# Sequence changes in a minibinder against a SAM-dependent methyltransferase

The target is a SAM-dependent methyltransferase from Eubacteriales, and the binder is a 75-residue minibinder.

Target sequence: MRDLVLDERLETLAALVGDAATAADIGADHGLLACALLERMPARRMIVSDISAPSLDKARRLLGERGLLDRARLCVADGLGGLDAPVEAIVIAGMGGGTIRAILEAGRDRIGNARLVLQPNLDADRLRADLCAGGFVIEDERVALCAGRYYPIICARQGVSAPLAAREAFLGPVLLRTRPARYADYLAWMRGVRLGELARVRQGRSERAQARRRELDEQIAWIEEALAWTPR

Starting binder sequence: DDDDEDDIEQLPDYGEFKFVLKLSLDKIKNTDDPKLKKEMKKKFKEFKKIVKKDKDGELFDELYDAFDEMKEFLQ

Computed backbone of the complex, before any changes:
Amino acid sequence: MRDLVLDERLETLAALVGDAATAADIGADHGLLACALLERMPARRMIVSDISAPSLDKARRLLGERGLLDRARLCVADGLGGLDAPVEAIVIAGMGGGTIRAILEAGRDRIGNARLVLQPNLDADRLRADLCAGGFVIEDERVALCAGRYYPIICARQGVSAPLAAREAFLGPVLLRTRPARYADYLAWMRGVRLGELARVRQGRSERAQARRRELDEQIAWIEEALAWTPR
Amino acid sequence: DDDDEDDIEQLPDYGEFKFVLKLSLDKIKNTDDPKLKKEMKKKFKEFKKIVKKDKDGELFDELYDAFDEMKEFLQ
């Protein structure tokens, strides 16, 4: 049987699940990540959840072809609605930061002490701020490169945090401290994206354009400060 | 659809606009509620049209209005 090939984003998610004996993949889509997680640790049991029944039908087919169905419970559910028992890790990936926050709030009583492995497609800064304000601790962060785009990945757990400053929420509070291999390239990429946008918004004269210009200038300054930082 | 994917690939790539169009197309494909799907398709087409027309940033307010509206479906 041929090993699954995961892109760097999915590989990073899988690595952060680690040795969890029980895990949930929320928004599992066609089941590729769940399949790899089940294959790499034969004792692992999983909840494989998606709101889309057609997507889970494809996931069921994939898992069945690989002999993995006896260790997976597939559930058509919204958010954490399918978690009927505690798990050691919960993956919520490929969604906007606002959706991830809403899933965690609606299913808070089902999270327990699980390691949350979160990959927002959008608004990672707001998600980080919301996590810290909402009774979660950010414990680890990574950056993955996939198809020319850098994706922050956030590990969190229920717990008490201090409020997160806007600069930290934007740059990644753990990423700032740990500076994993992808971090400098991620900062440079974020800077490039914002410089490109800034060049166009400078032509706008509305209050909204002026406010966006100030926001971009501040974010670029934060990025440049972070890029200039050198370890002693 | 294939036509929408080709259209998006030809658009200028700055800020988050092209990426949000790609995410929106995927979200529409995976949305089962016909009323919600129809609403998202309408907003997607409006947003795509503005991104295509905005050559030098002269449509900034329209662009960001459409962008914010599209992002509401992706939150």

Structures and binding outcomes alike are computed from modelled complexes of the two proteins, not measured.

## Gly57→Trp with Tyr64→Trp

The first design changes two binder residues of the starting design, which serves as the current lead: Gly57, in a loop, and Tyr64, in helix 4. It is a poorer predicted binder, and the lead stands. Gly57 only grazes the target's Arg200, whereas Trp57 lies against Arg200 and Gln203. Tyr64 hydrogen-bonds to Glu197; Trp64 rests on Glu197, Arg208 and Arg212 without that bond. The missing hydrogen bond may outweigh the added surface, though the paired changes cannot be separated.

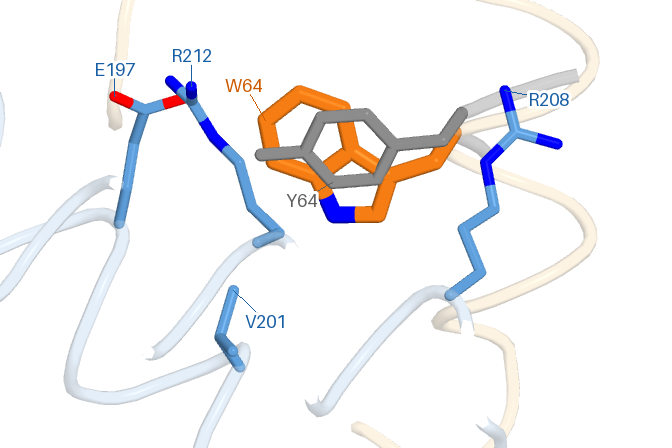
Close-up of Tyr64→Trp with target residues Glu197, Val201, Arg208 and Arg212; the old side chain is gray, the new one orange and the target blue. Throughout, dashed lines are the polar contacts of just the one model drawn; only those that persist from model to model count as bonds in the text.

## Leu23→Phe

Leu23 sits in helix 2 of the binder. With Phe here, predicted binding is essentially unchanged, and the lead is kept. Leu23 touches the target's Asn121 and Leu122; Phe23 keeps both and reaches Met95 as well. The larger aromatic ring evidently fits this largely nonpolar spot, but the extra contact brings no clear predicted gain by itself.

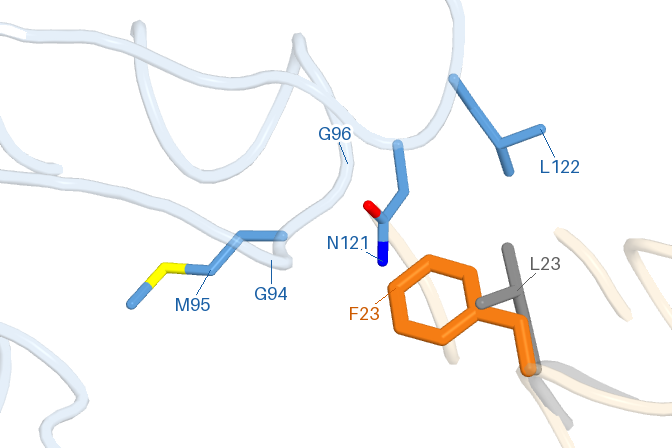
Close-up of Leu23→Phe with target residues Gly94, Met95, Gly96, Asn121 and Leu122.

## Phe17→Tyr

Phe17, also in helix 2, gains a hydroxyl group in this design. The result is inferior by the score, so Phe17 stays. Phe17 makes only slight contact with the target's Glu197, while Tyr17 hydrogen-bonds to it. Elsewhere, however, Phe19 loses Asn121 and Leu122, and Val20 loses Leu122. A plausible reading is that one new polar contact does not repay the lost nonpolar ones.

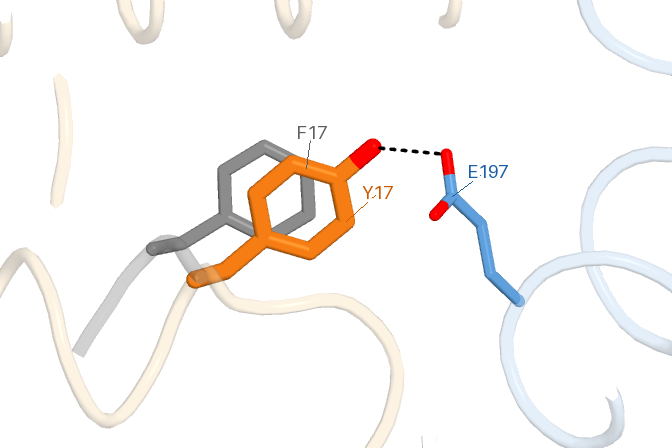
Close-up of Phe17→Tyr with target residue Glu197.

## Asp54→Phe

Asp54 lies in a loop of the binder. Replacing it with Phe leaves predicted affinity about level with the lead, which is retained. The backbone of Asp54 hydrogen-bonds to the target's Arg200; Phe54 instead lays its ring against that arginine, and Tyr14 loses its own hydrogen bond there. One kind of contact seems to stand in for another.

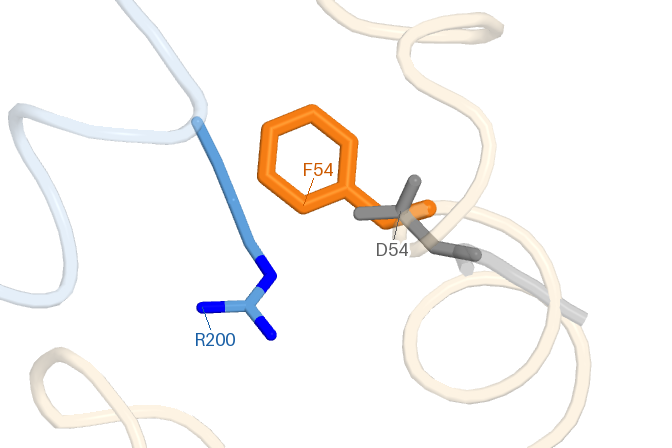
Close-up of Asp54→Phe with target residue Arg200.

## Asp56→Asn

Asp56 is in the same loop, and Asn has nearly its size but no charge. The design scores about the same as the current lead, which does not change. The backbone hydrogen bond from residue 56 to the target's Gln203 disappears, leaving slight contact with Arg200, and Tyr14 again loses its bond to Arg200. These losses would suggest a poorer result, so the contacts do not explain the level outcome.

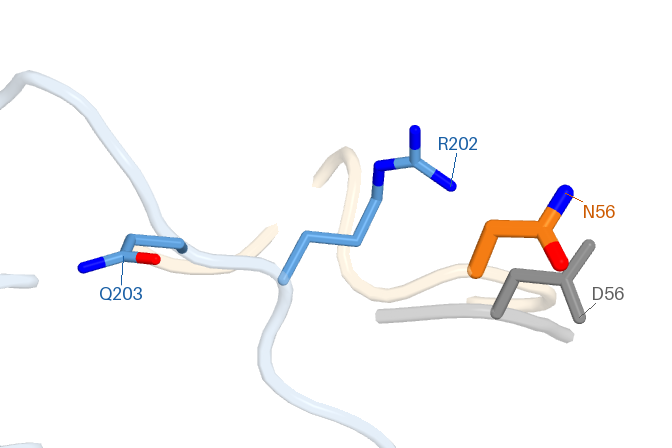
Close-up of Asp56→Asn with target residues Arg202 and Gln203.

## Gln75→Asn

Residue 75 is the binder's last, in a loop beside the target's glycine-rich stretch. With Asn in place of Gln, the design is a better predicted binder and becomes the current lead. The Gln75 side chain hydrogen-bonds to the backbone of Gly98 and to Asp123. Asn75 keeps both partners, adds the backbone of Gly97 and rests against Gly98, while its own backbone still bonds to Thr99. The shorter amide probably suits this tight glycine surface.

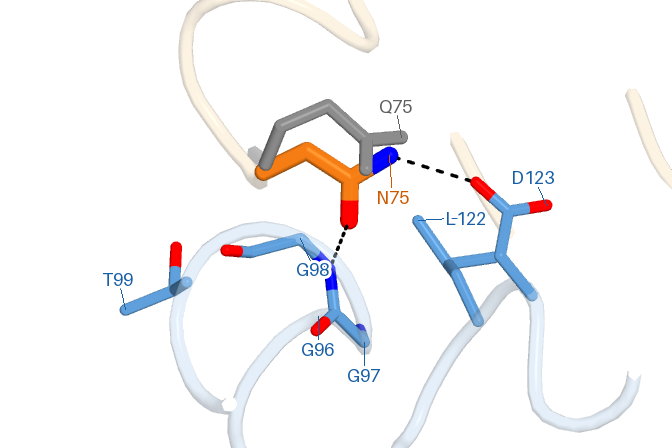
Close-up of Gln75→Asn with target residues Gly96, Gly97, Gly98, Thr99, Leu122 and Asp123.

## Leu23→Arg with Asn75→Leu

Two positions change on the new lead: Leu23 in helix 2 becomes Arg, and the terminal Asn75 becomes Leu. Predicted affinity is much lower, and neither change is kept. Arg23 gives up Asn121 and Leu122 for a hydrogen bond to the backbone of Gly94. Leu75 retains only a backbone bond to Thr99, losing the side-chain bonds to Gly97, Gly98 and Asp123. Both changes appear mismatched to their surroundings, a charge at a nonpolar spot and a nonpolar group at a polar one, but their shares in the drop are unknown.

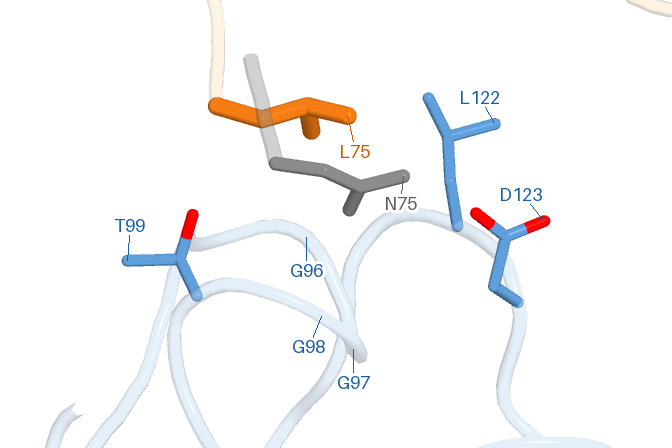
Close-up of Asn75→Leu with target residues Gly96, Gly97, Gly98, Thr99, Leu122 and Asp123.

## Asn75→Thr

Here Asn75 alone is changed, to the small polar Thr. The design is a poorer predicted binder, and Asn75 remains. Thr75 still bonds to Thr99 through its backbone, but the side-chain hydrogen bonds to the backbone of Gly97 and Gly98 and to Asp123 are gone. Polarity alone seems insufficient; the amide side chain is likely what serves this site.

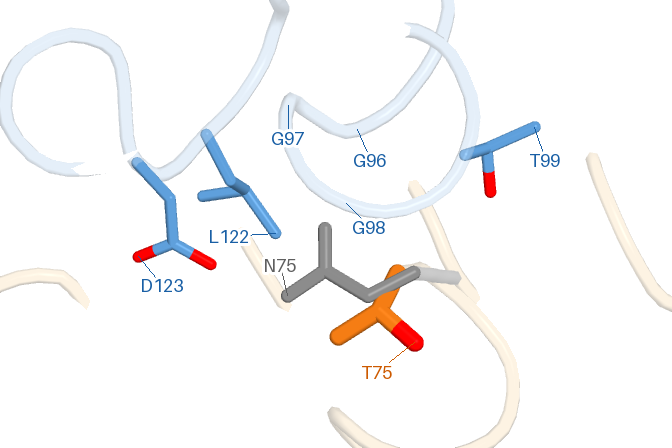
Close-up of Asn75→Thr with target residues Gly96, Gly97, Gly98, Thr99, Leu122 and Asp123.

## Tyr64→Asp

Tyr64 of helix 4 returns, this time exchanged for an acid. Predicted binding is reduced, and the lead stands. Asp64 forms a salt bridge with the target's Arg208, but Asp68 loses its own bridge to that same arginine, and the hydrogen bond from Tyr64 to Glu197 vanishes. An acid facing Glu197 is probably unwelcome, since both carry negative charge.

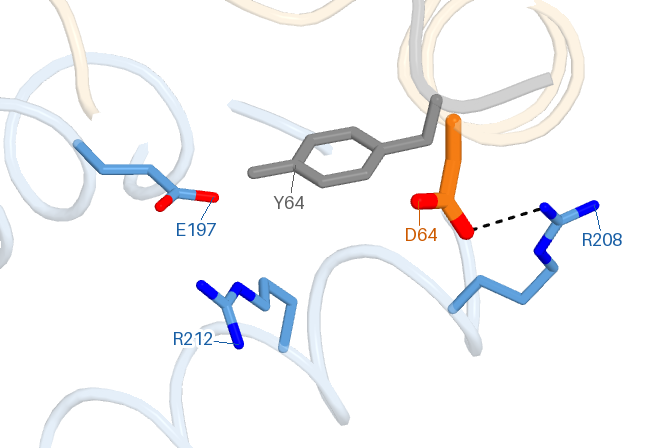
Close-up of Tyr64→Asp with target residues Glu197, Arg208 and Arg212.

## Glu16→Arg

Glu16 sits in the loop before helix 2, and this change reverses its charge. The design is far inferior by the score and is set aside. Glu16 makes a salt bridge with the target's Arg149. Arg16 loses it and comes near Arg194 and Arg212, which are also positive. Repulsion between like charges is the likely reason.

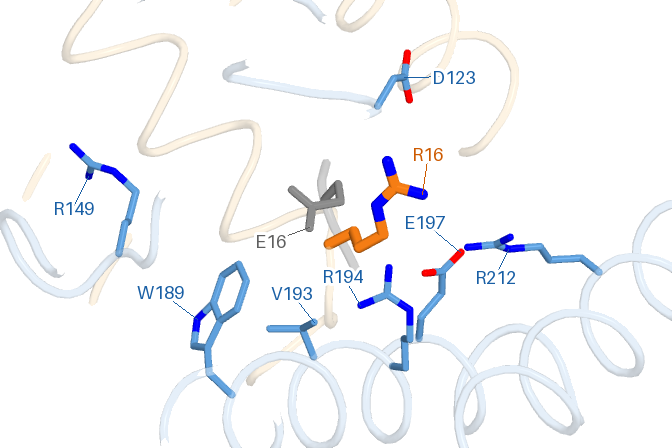
Close-up of Glu16→Arg with target residues Asp123, Arg149, Trp189, Val193, Arg194, Glu197 and Arg212.

## Asp65→Trp with Asp68→Glu

Both residues belong to helix 4 of the binder. The pair gives a much poorer predicted binder, so both aspartates stay. In the current lead each forms a salt bridge with the target's Arg208. Trp65 only skims that arginine, and Glu68, though still acidic, has no steady contact with the target. Losing both bridges probably matters, but the design cannot show which loss costs more.

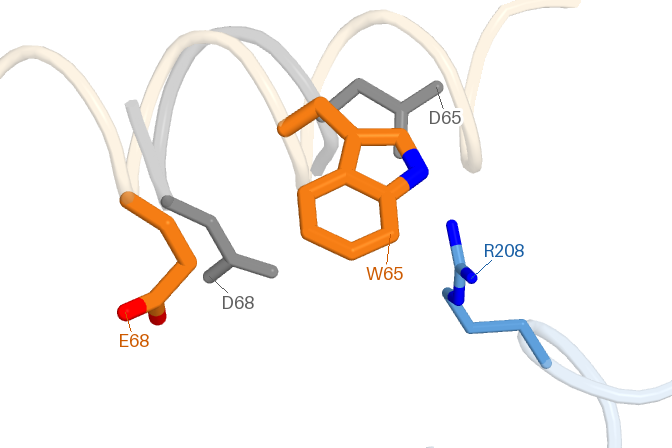
Close-up of Asp65→Trp and Asp68→Glu with target residue Arg208.

## Asp56→Glu with Leu74→Tyr

Asp56 is in a loop and Leu74 near the end of helix 4. Together the changes make predicted affinity far lower, and the lead is unaltered. Glu56 touches Gln203 only lightly, much as Asp56 does. Leu74 lies against the target's Leu122 and has a backbone bond with Gly96; Tyr74 loses both and gains a backbone bond to Thr99. The lost nonpolar contact may contribute, although the pair leaves its share open.

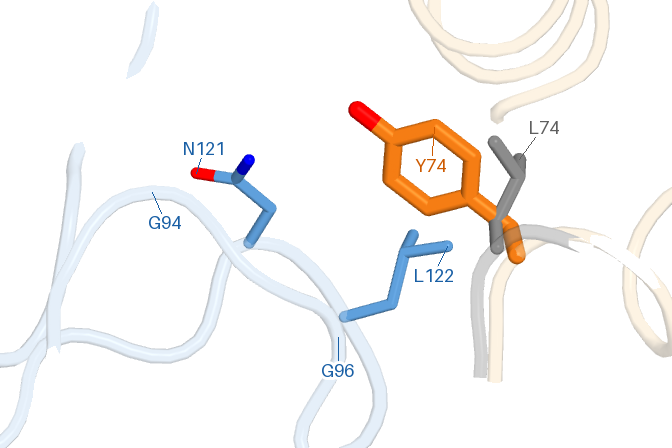
Close-up of Leu74→Tyr with target residues Gly94, Gly96, Asn121 and Leu122.

## Phe19→Met

Phe19, in helix 2, gives way to a flexible nonpolar side chain. The design is a poorer predicted binder, and Phe19 is retained. Phe19 lies against the target's Leu122, Arg149 and Tyr151, whereas Met19 keeps only Arg149. Val20 also loses Leu122, and Glu16 shifts its salt bridge from Arg149 to Arg194. The reduced nonpolar contact offers a possible explanation.

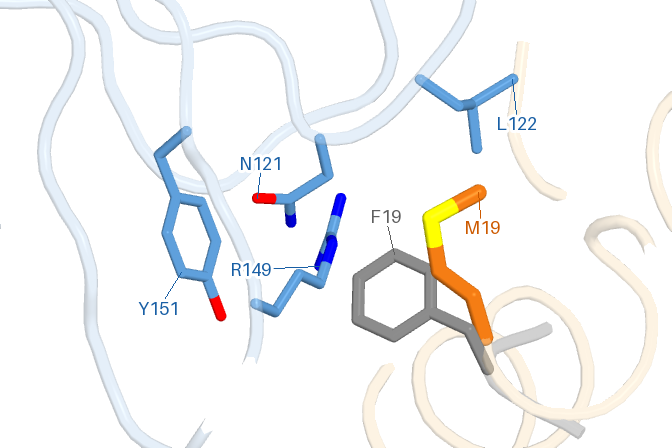
Close-up of Phe19→Met with target residues Asn121, Leu122, Arg149 and Tyr151.

## Glu16→Tyr with Lys55→Glu

Two loop residues of the binder change here. Predicted binding is greatly reduced, and neither change is carried forward. Tyr16 lies on the target's Leu122 but lacks the salt bridge that Glu16 makes with Arg149. Lys55 merely brushes Arg200, and Glu55 has no steady contact at all. The lost bridge is a reasonable suspect, though the two changes arrive together.

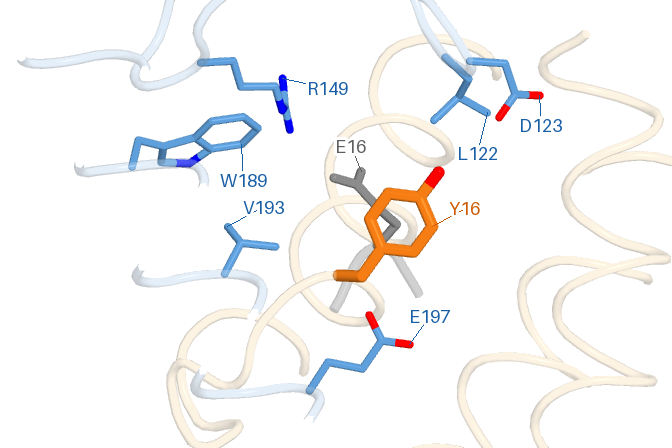
Close-up of Glu16→Tyr with target residues Leu122, Asp123, Arg149, Trp189, Val193 and Glu197.

## Tyr14→Glu with Leu23→Phe

Tyr14 is in the loop before helix 2; Leu23→Phe now reappears on a lead that carries Asn75. The pair is a better predicted binder and becomes the current lead, with Glu14, Phe23 and Asn75. Tyr14 rests against the target's Arg200, while Glu14 forms a salt bridge with it and touches Gly196. Phe23 again adds Met95 to Asn121 and Leu122. Opposite charges offer a likely reason for some of the gain, but Glu14 is not tested alone, so the credit stays shared.

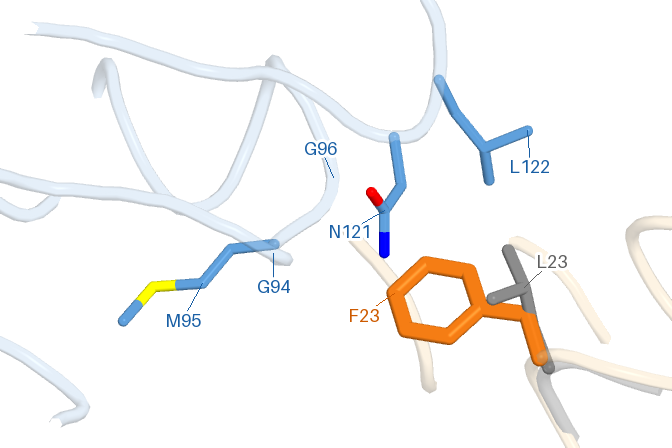
Close-up of Leu23→Phe with target residues Gly94, Met95, Gly96, Asn121 and Leu122.

## Lys22→Phe with Asp56→Asn

Lys22 is in helix 2 and Asp56 in its loop. Predicted affinity is about the same as the current lead's, and the lead is kept. Neither Lys22 nor Phe22 has steady contact with the target. Asn56 still touches Gln203 and adds backbone bonds with Arg200 and Gln203. Those extra bonds bring no clear predicted benefit, and the contacts do not say why.

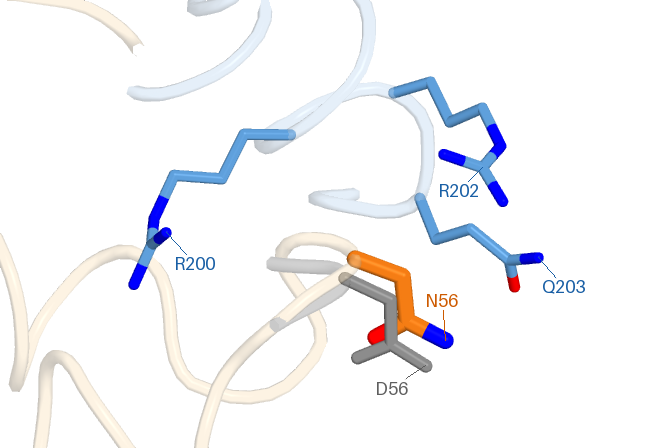
Close-up of Asp56→Asn with target residues Arg200, Arg202 and Gln203.

## Phe19→Asn with Phe60→Ile

This design replaces two aromatic residues, one in helix 2 and one in helix 4. It scores level with the current lead, which remains in place. Asn19 keeps Arg149 but loses Asn121, Leu122 and Tyr151. Ile60 stays against Val201 and Ala209 and picks up Arg200, while losing Arg208 and Arg212. Ile is still nonpolar, which may help at position 60, but the contacts do not account for so little change after the losses at position 19.

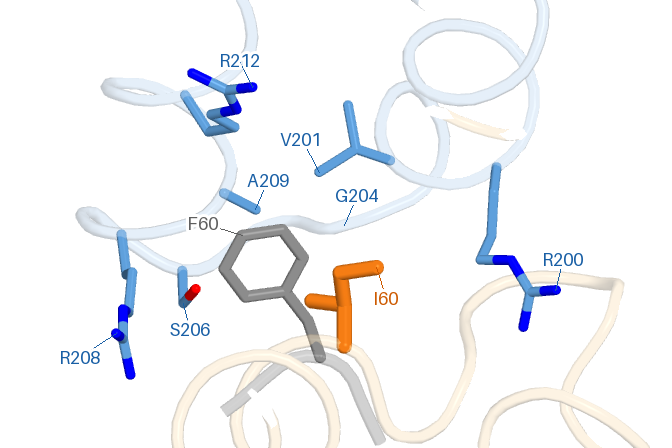
Close-up of Phe60→Ile with target residues Arg200, Val201, Gly204, Ser206, Arg208, Ala209 and Arg212.

## Phe60→Met with Tyr64→Leu

Both changes fall in helix 4. The design is inferior by the score, and the lead is unchanged. Met60 touches Arg200 and Val201 but loses Arg208, Ala209 and Arg212. Leu64 lies against Arg208 and Arg212 but cannot replace the hydrogen bond from Tyr64 to Glu197. That lost bond may be part of the cause, with the two effects again inseparable.

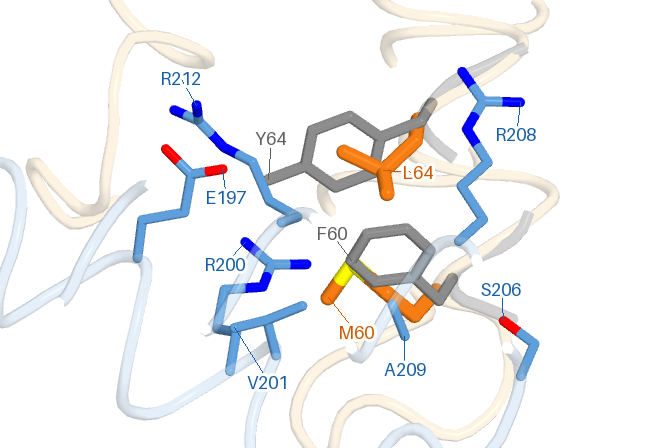
Close-up of Phe60→Met and Tyr64→Leu with target residues Glu197, Arg200, Val201, Ser206, Arg208, Ala209 and Arg212.

## The best design

The best design is the last current lead, which differs from the starting design by Tyr14→Glu, Leu23→Phe and Gln75→Asn. It is a far better predicted binder than the start.

Final binder sequence: DDDDEDDIEQLPDEGEFKFVLKFSLDKIKNTDDPKLKKEMKKKFKEFKKIVKKDKDGELFDELYDAFDEMKEFLN

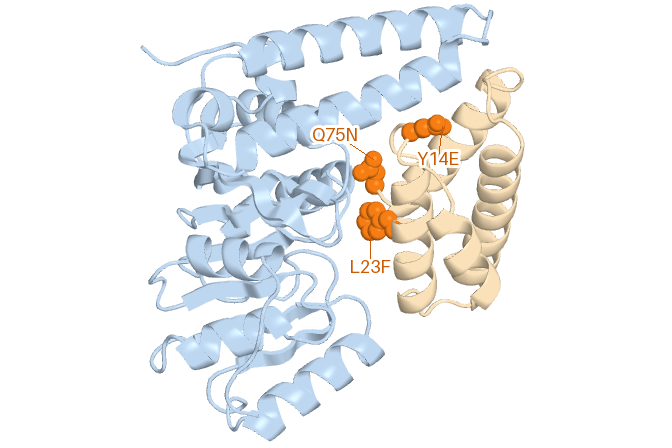
The whole final complex, with the target pale blue, the binder pale orange and the side chains that differ from the start shown as orange spheres.

## What this target wants from a binder

The predictions favor acidic side chains facing the target's arginines. Glu16 pairs with Arg149, and both replacements there, Arg alone and Tyr in a pair, score far worse. Asp65 and Asp68 pair with Arg208, and changing them together is costly. Glu14, opposite Arg200, belongs to a favorable pair but is untested alone.

Around Leu122, the predictions favor nonpolar contact from helix 2 and the end of helix 4. Phe23 suits this patch, with Leu nearly as good on the starting design; Arg23 appears only in a poor pair. Phe19 is preferred to Met, yet Asn19 is tolerated alongside Ile60, so the need for an aromatic there is uncertain. Leu74 is best kept, given the poor result of the pair containing Tyr74.

At the glycine-rich stretch, position 75 favors Asn, whose side chain reaches Gly97, Gly98 and Asp123. Gln and Thr are each poorer by prediction, and Leu appears only in a much poorer pair. Position 64 favors Tyr, which hydrogen-bonds to Glu197; Trp, Asp and Leu all lose that bond and score worse, though only Asp is tested alone. Position 60 accepts Ile in one level pair, while Met appears in a poorer one.

Positions 54 and 56 look more permissive: Phe54 and Asn56 each leave the prediction about level. What to avoid, above all, is positive charge near the target's arginines, and new contacts bought by giving up established salt bridges, side-chain hydrogen bonds or nonpolar contact.